The target was a lipoprotein from Thermoanaerobacteraceae, possibly a single domain of the full protein. Its site consisted of a largely hydrophobic face of strands and the adjoining loops, against which a helical, 68-residue minibinder was modelled. All structures and changes in binding described here were computed, not measured.

Target sequence: MKKLRRFIAILLSSIFLFAGCSKKAIVKNINGVKMFPASVYKDLGYKLEQCPSCHNIFYITKGDTKVILTLNSGYIFVNKNGYIEKTNIIKKDGEIYIPVTALKELPDGRRIMKLIGK

Starting binder: QESPREIVEELIKQKASEEEIYRVFERVYRQNPDSLEEVFLLFLEKVSDDEDFERVGRVYKKVEKKFQ

The predicted pose of the binder on its target:
Amino acid sequence: MKKLRRFIAILLSSIFLFAGCSKKAIVKNINGVKMFPASVYKDLGYKLEQCPSCHNIFYITKGDTKVILTLNSGYIFVNKNGYIEKTNIIKKDGEIYIPVTALKELPDGRRIMKLIGK
Amino acid sequence: QESPREIVEELIKQKASEEEIYRVFERVYRQNPDSLEEVFLLFLEKVSDDEDFERVGRVYKKVEKKFQ
């Protein structure tokens, strides 16, 4: 059992590396809007978590930075400031998609632009 | 006594003004600052238009600023 668990952990690490290498083609056109998966923030050391008591609210956090996303809306909080996007944040295929236009308000927006291919 | 969800549902049912929401958020913060964040997030989940979003956001920011 211990050898099998180590083998599985090594395989999962390798799968993660391959998935990371293929992320440059991750922008999707959804209903005519370019959108990116919130999970890209994990490549910059952010955590992505769901609010335990609020099913439609997700956090993107790192250090003192907290982003609050409300699904099925354009409503975004970055720390103490609220922003409204015209395009809804949505969950699709297990991913949270954010309109690329939101990167002007989001932390590390230029770095995220580079990760998603500008 | 009153849960964060019950607080939010009552504020919405009563169509509480910005000032009424502020007084409730201030009271919640004084009792337990962590409870205010939960009240705020539950309120955000129920927001249905841009004016309500901005109103709740202003109130939350005012309360945090007052106590920091």

The target's strands contributed I57, Y59, K66, I68, T70, Y75, I76, F77 and N81 to I84, and its loops contributed S53, C54, N56 and K80. The binder faced them mainly with helices 3 and 4. Every change was made in the binder, on the running best, which was initially the starting design.

## Candidate 1

L41→I altered a helix 3 leucine that packed against target I57, Y59 and I68. The change was predicted to weaken binding greatly, and no reliable complex emerged. Isoleucine branches closer to the backbone, which may have spoiled the fit despite its similar size and hydrophobicity.

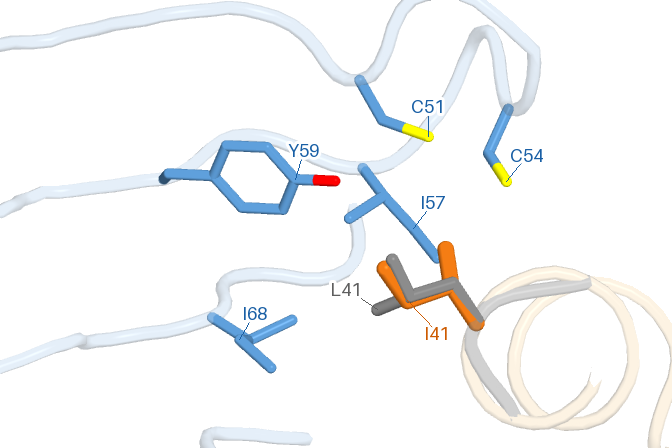
L41→I overlaid on the earlier pose near target I57, Y59 and I68, with the old side chain gray, the new one orange and target residues blue. The close-ups each come from a single predicted structure, whose polar contacts are dashed; the discussion ignores those that don't recur across predictions.

## Candidate 2

G57→W replaced a helix 4 glycine that grazed target F77, and Q68→W replaced the terminal glutamine, which had no steady contact. The computed reading was a large loss in affinity. The binder could not be placed with confidence. Tryptophan may have been too bulky for the space beside F77, although neither change was tested alone.

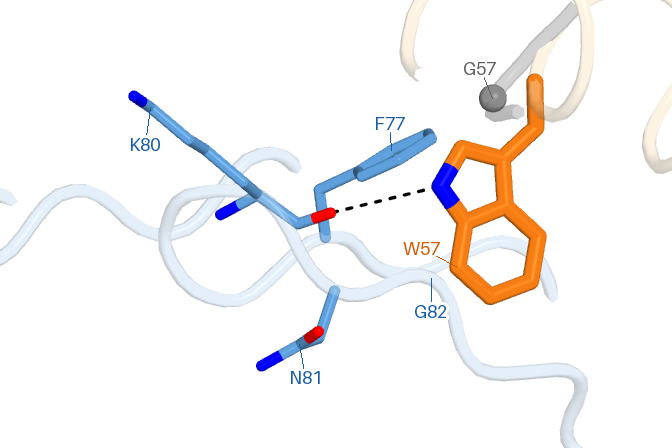
G57→W beside target F77, K80, N81 and G82.

## Candidate 3

F53→M changed the helix 4 phenylalanine that lay against target Y75, F77, G82, Y83 and I84. Its predicted effect was to reduce binding sharply. No dependable pose remained, suggesting that a flexible chain could not replace a flat ring on this broad patch.

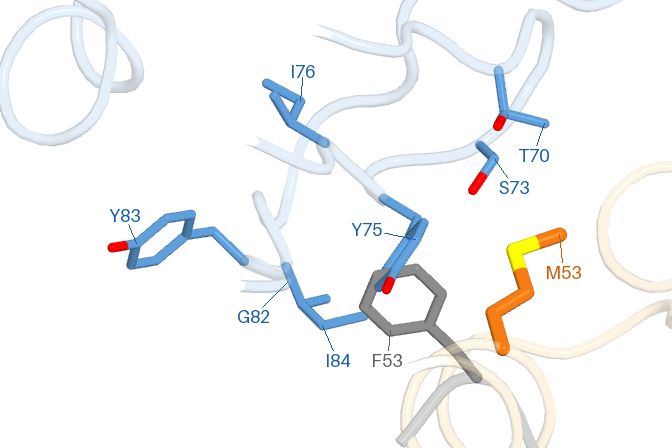
F53→M among target Y75, G82, Y83 and I84.

## Candidate 4

D50→I was paired with Q68→E at the free end of the binder. The helix 4 aspartate had hydrogen-bonded to target Y75 through both backbone and side chain, and packed on I84. On the target, the pair was modelled as a severe impairment, with no settled pose. Isoleucine's lack of a hydrogen-bonding side chain was a plausible, though unisolated, cause.

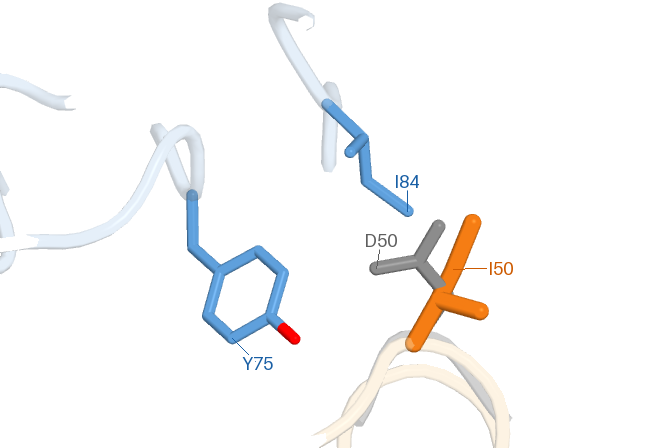
D50→I next to target Y75 and I84.

## Candidate 5

This candidate combined F40→W, E45→Q and S48→W. In helix 3, F40 had packed on target F77, while E45 had touched target C54 and hydrogen-bonded to the backbone of H55 and N56. The binder's loop residue S48 had only brushed target Y75. The computed verdict was strongly detrimental, and the binding mode became uncertain. Two tryptophans may have crowded the interface, but the three effects could not be separated.

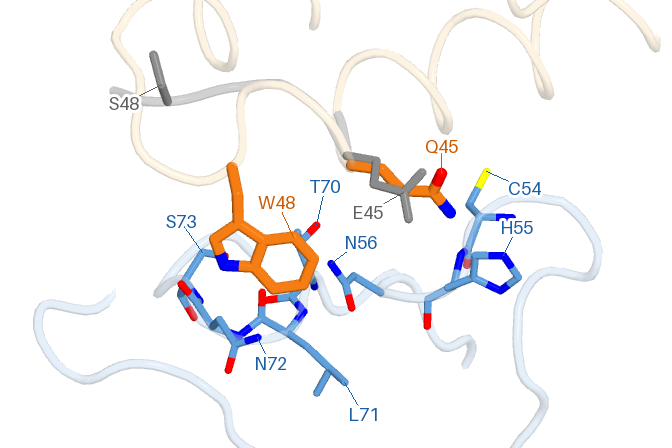
E45→Q and S48→W overlaid on the earlier pose near target C54, H55, N56 and T70 to S73.

## Candidate 6

F53→W enlarged the ring that packed on target Y75, F77 and G82 to I84. Given this change, binding was expected to be greatly diminished. The tryptophan kept those partners and added target I76, but binder V47 lost its packing on Y75 and binder D49 its backbone hydrogen bond to it. The larger ring apparently displaced the loop between helices 3 and 4.

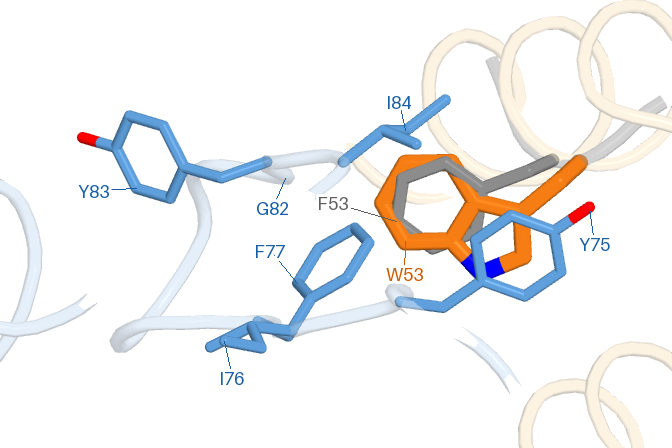
F53→W against target Y75 to F77 and G82 to I84.

## Candidate 7

E37→Y replaced the helix 3 glutamate that formed a salt bridge with target K66, and F53→M again replaced the ring beside target Y75 and F77. Together they were predicted to weaken binding severely, leaving no credible pose. Methionine had done as much alone, so little could be learned about the salt bridge.

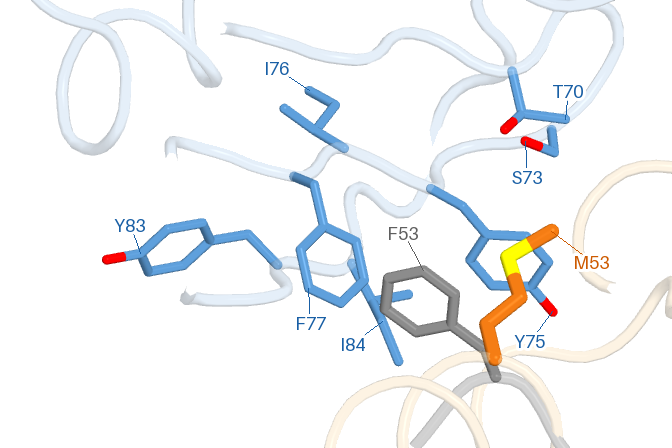
F53→M overlaid on the earlier pose near target Y75, F77, Y83 and I84.

## Candidate 8

R5→S shortened a helix 1 arginine that hydrogen-bonded to the backbone of target S53. The prediction suggested no real difference in affinity, and the change was not kept. Serine made no steady contact, so this peripheral bond probably contributed little.

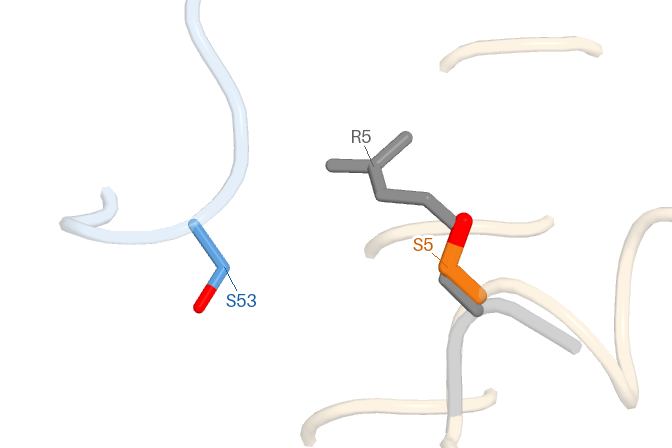
R5→S near target S53.

## Candidate 9

E45→R reversed the charge of the residue lying against the target's C54 to N56 loop. Relative to the running best, its modelled effect was a steep reduction in binding. No trustworthy complex formed. Arginine is longer than glutamate and cannot accept hydrogen bonds from backbone amides, and either property could have clashed with this loop.

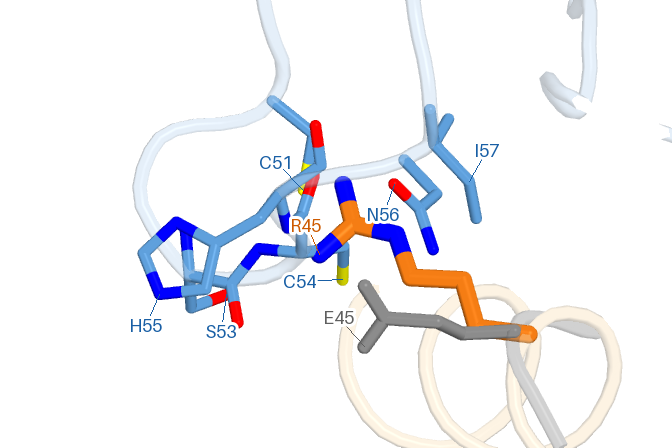
E45→R overlaid on the earlier pose beside target C54, H55, N56 and I57.

## Candidate 10

L41→E, E64→L and Q68→D were made together. L41 had packed on target I57, Y59 and I68, E64 in helix 4 had skimmed target K80, and Q68 had no lasting partner. The combination was a predicted improvement and became the running best.

The new E41 packed on and hydrogen-bonded to target Y59 and formed a salt bridge with K66. L64 packed on target K80, while D68 remained free. Binder E37 gained packing on target K66, F40 gained target I68, and L44 moved from target F77 to I68. Binder E38 and L42 lost target S53 and C54, respectively. Leucine against the aliphatic part of K80 may have helped, but no single change could be credited.

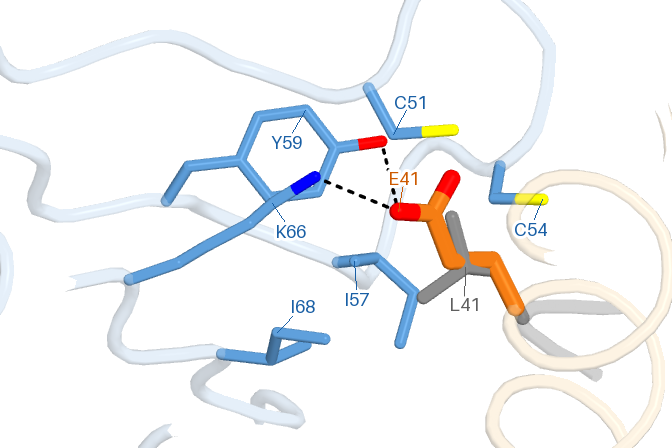
L41→E among target I57, Y59, K66 and I68.

## Candidate 11

L44→Y altered a helix 3 leucine that now rested on target I68. It was judged highly detrimental to predicted binding, and the pose was no longer well defined. The rigid ring and its hydroxyl probably did not fit this hydrophobic space.

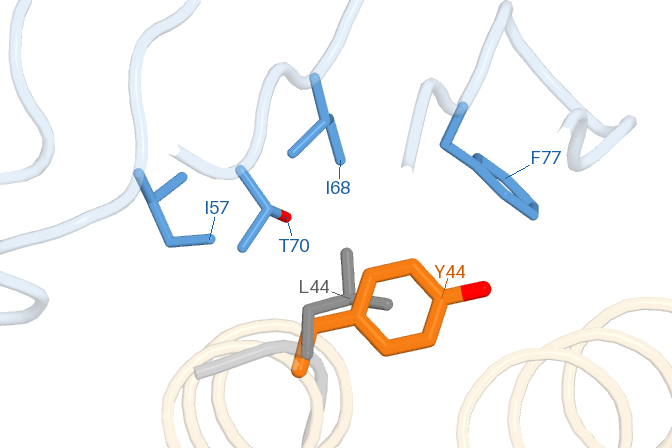
L44→Y near target I57, I68, T70 and F77.

## Candidate 12

L44→M, E45→V and F53→Y changed residues that packed, respectively, on target I68, on C54, and on Y75, F77, G82 and I84. With all three, much diminished binding was expected. No convincing pose was found. An added hydroxyl at binder position 53 or a β-branched valine in helix 3 could have been responsible, but neither was isolated.

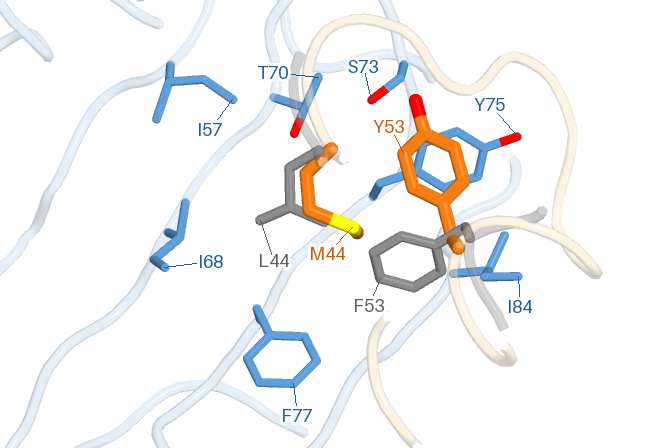
F53→Y and L44→M overlaid on the earlier pose near target I68, Y75, F77 and I84.

## Candidate 13

E41→L restored leucine in place of the glutamate that engaged target Y59 and K66, and K65→R changed a helix 4 lysine with no steady contact. The pair was predicted to strengthen binding and was carried forward, along with L64 and D68.

L41 again packed on target I57, Y59 and I68, whereas R65 found no partner. Binder L42 regained target C54, and E45 recovered its bonds to the backbone of target H55 and N56. Binder E37 and L44 lost their packing on target K66 and I68, respectively. Hydrophobic packing at position 41 seemed the likelier source of the gain, hinting that candidate 10 had advanced despite its glutamate, although a role for R65 was not excluded.

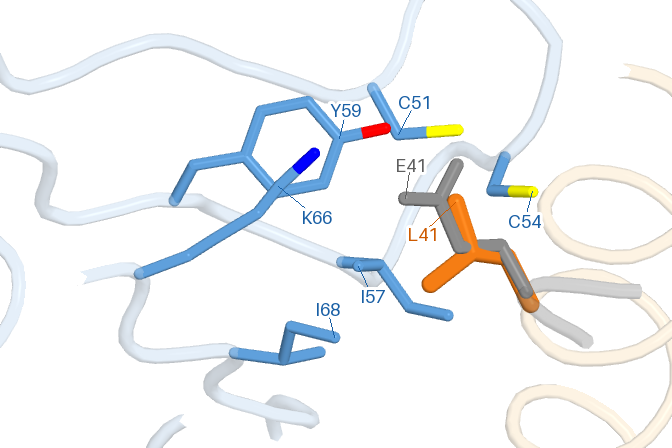
E41→L among target I57, Y59, K66 and I68.

## Candidate 14

D50→R replaced the aspartate that hydrogen-bonded to target Y75 and packed on I84. The computed result pointed to a large loss in affinity. Arginine retained I84 but lost both bonds to Y75, while binder E45 gained packing on target N56. The short, acidic side chain had probably helped hold the start of helix 4 against Y75.

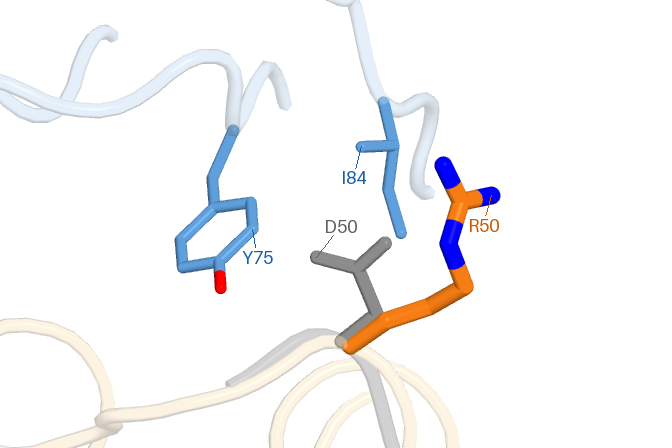
D50→R beside target Y75 and I84.

## Candidate 15

D50→K, F53→I and L64→M were combined along helix 4. D50 had bonded to target Y75, F53 had covered the patch around Y75 and F77, and L64 had packed on target K80. Their modelled effect was to reduce binding drastically, with no reliable placement. This agreed with the earlier sensitivity of binder positions 50 and 53 and left the methionine's effect unknown.

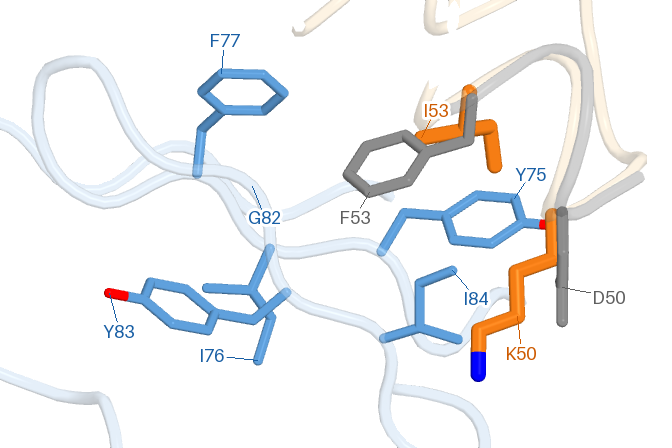
F53→I and D50→K overlaid on the earlier pose near target Y75, F77 and I84.

## Candidate 16

E45→S shortened the glutamate that packed on target C54 and bonded to the backbone of H55 and N56. On the target, this was a predicted improvement, and it became the running best. S45 hydrogen-bonded to target N56 through its own backbone and packed on I57. A small side chain may have let helix 3 settle closer to the loop, consistent with the poor result for arginine here.

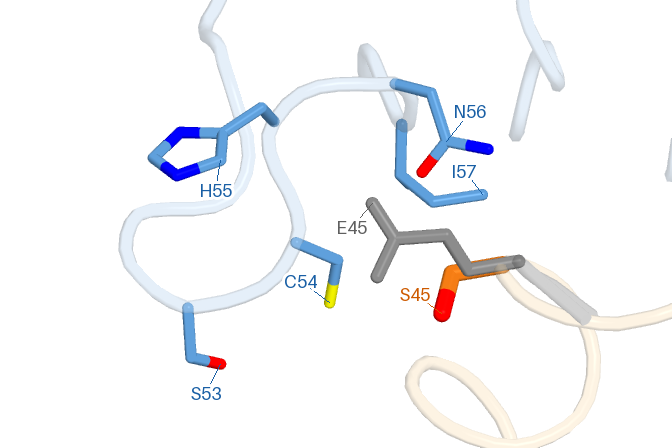
E45→S beside target C54, H55, N56 and I57.

## Candidate 17

This candidate combined L41→E, D50→R and F53→I. L41 had packed on target Y59 and I68, D50 had bonded to target Y75, and F53 had lain across Y75, F77 and G82 to I84. The computed verdict was heavily detrimental, and no clear binding mode survived. Arginine at position 50 had been costly alone, and losing the neighbouring ring probably did not help.

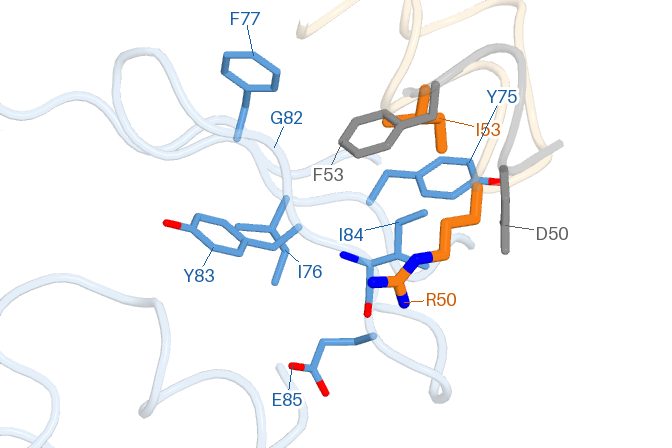
F53→I and D50→R overlaid on the earlier pose near target Y75, F77, Y83 and I84.

## Final design and target preferences

Candidate 16 was the best overall, carrying E45→S, E64→L, K65→R and Q68→D. It was predicted to bind far better than the starting design, with a confidently modelled interface. In that complex, binder D68 formed a salt bridge with target K80, K61 and L64 packed on the same lysine, and Y60 packed on target F77.

Final binder: QESPREIVEELIKQKASEEEIYRVFERVYRQNPDSLEEVFLLFLSKVSDDEDFERVGRVYKKVLRKFD

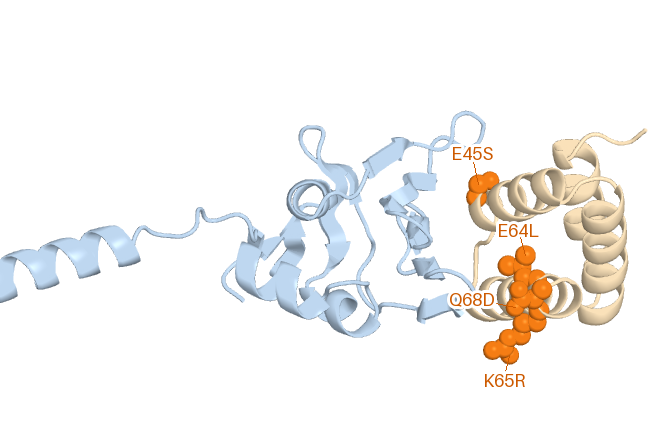
The final complex, with the target pale blue, the binder pale orange and side chains that differ from the start as orange spheres.

The predictions favored an interface carried by binder F53 on the target's Y75, F77 and G82 to I84 patch, D50 hydrogen-bonded to target Y75, and L41 against target Y59 and I68. They also favored a small serine at position 45, beside target N56 and I57. Leucine at 64 and aspartate at 68 appeared to suit target K80, although neither was tested alone, and the bond from binder R5 seemed dispensable.

The predictions disfavored a larger ring or a flexible chain at binder position 53, isoleucine at 41, tyrosine at 44, and arginine at 45 or 50. Every candidate that added tryptophan fared much worse, suggesting that this target rewarded closely fitting side chains over added bulk.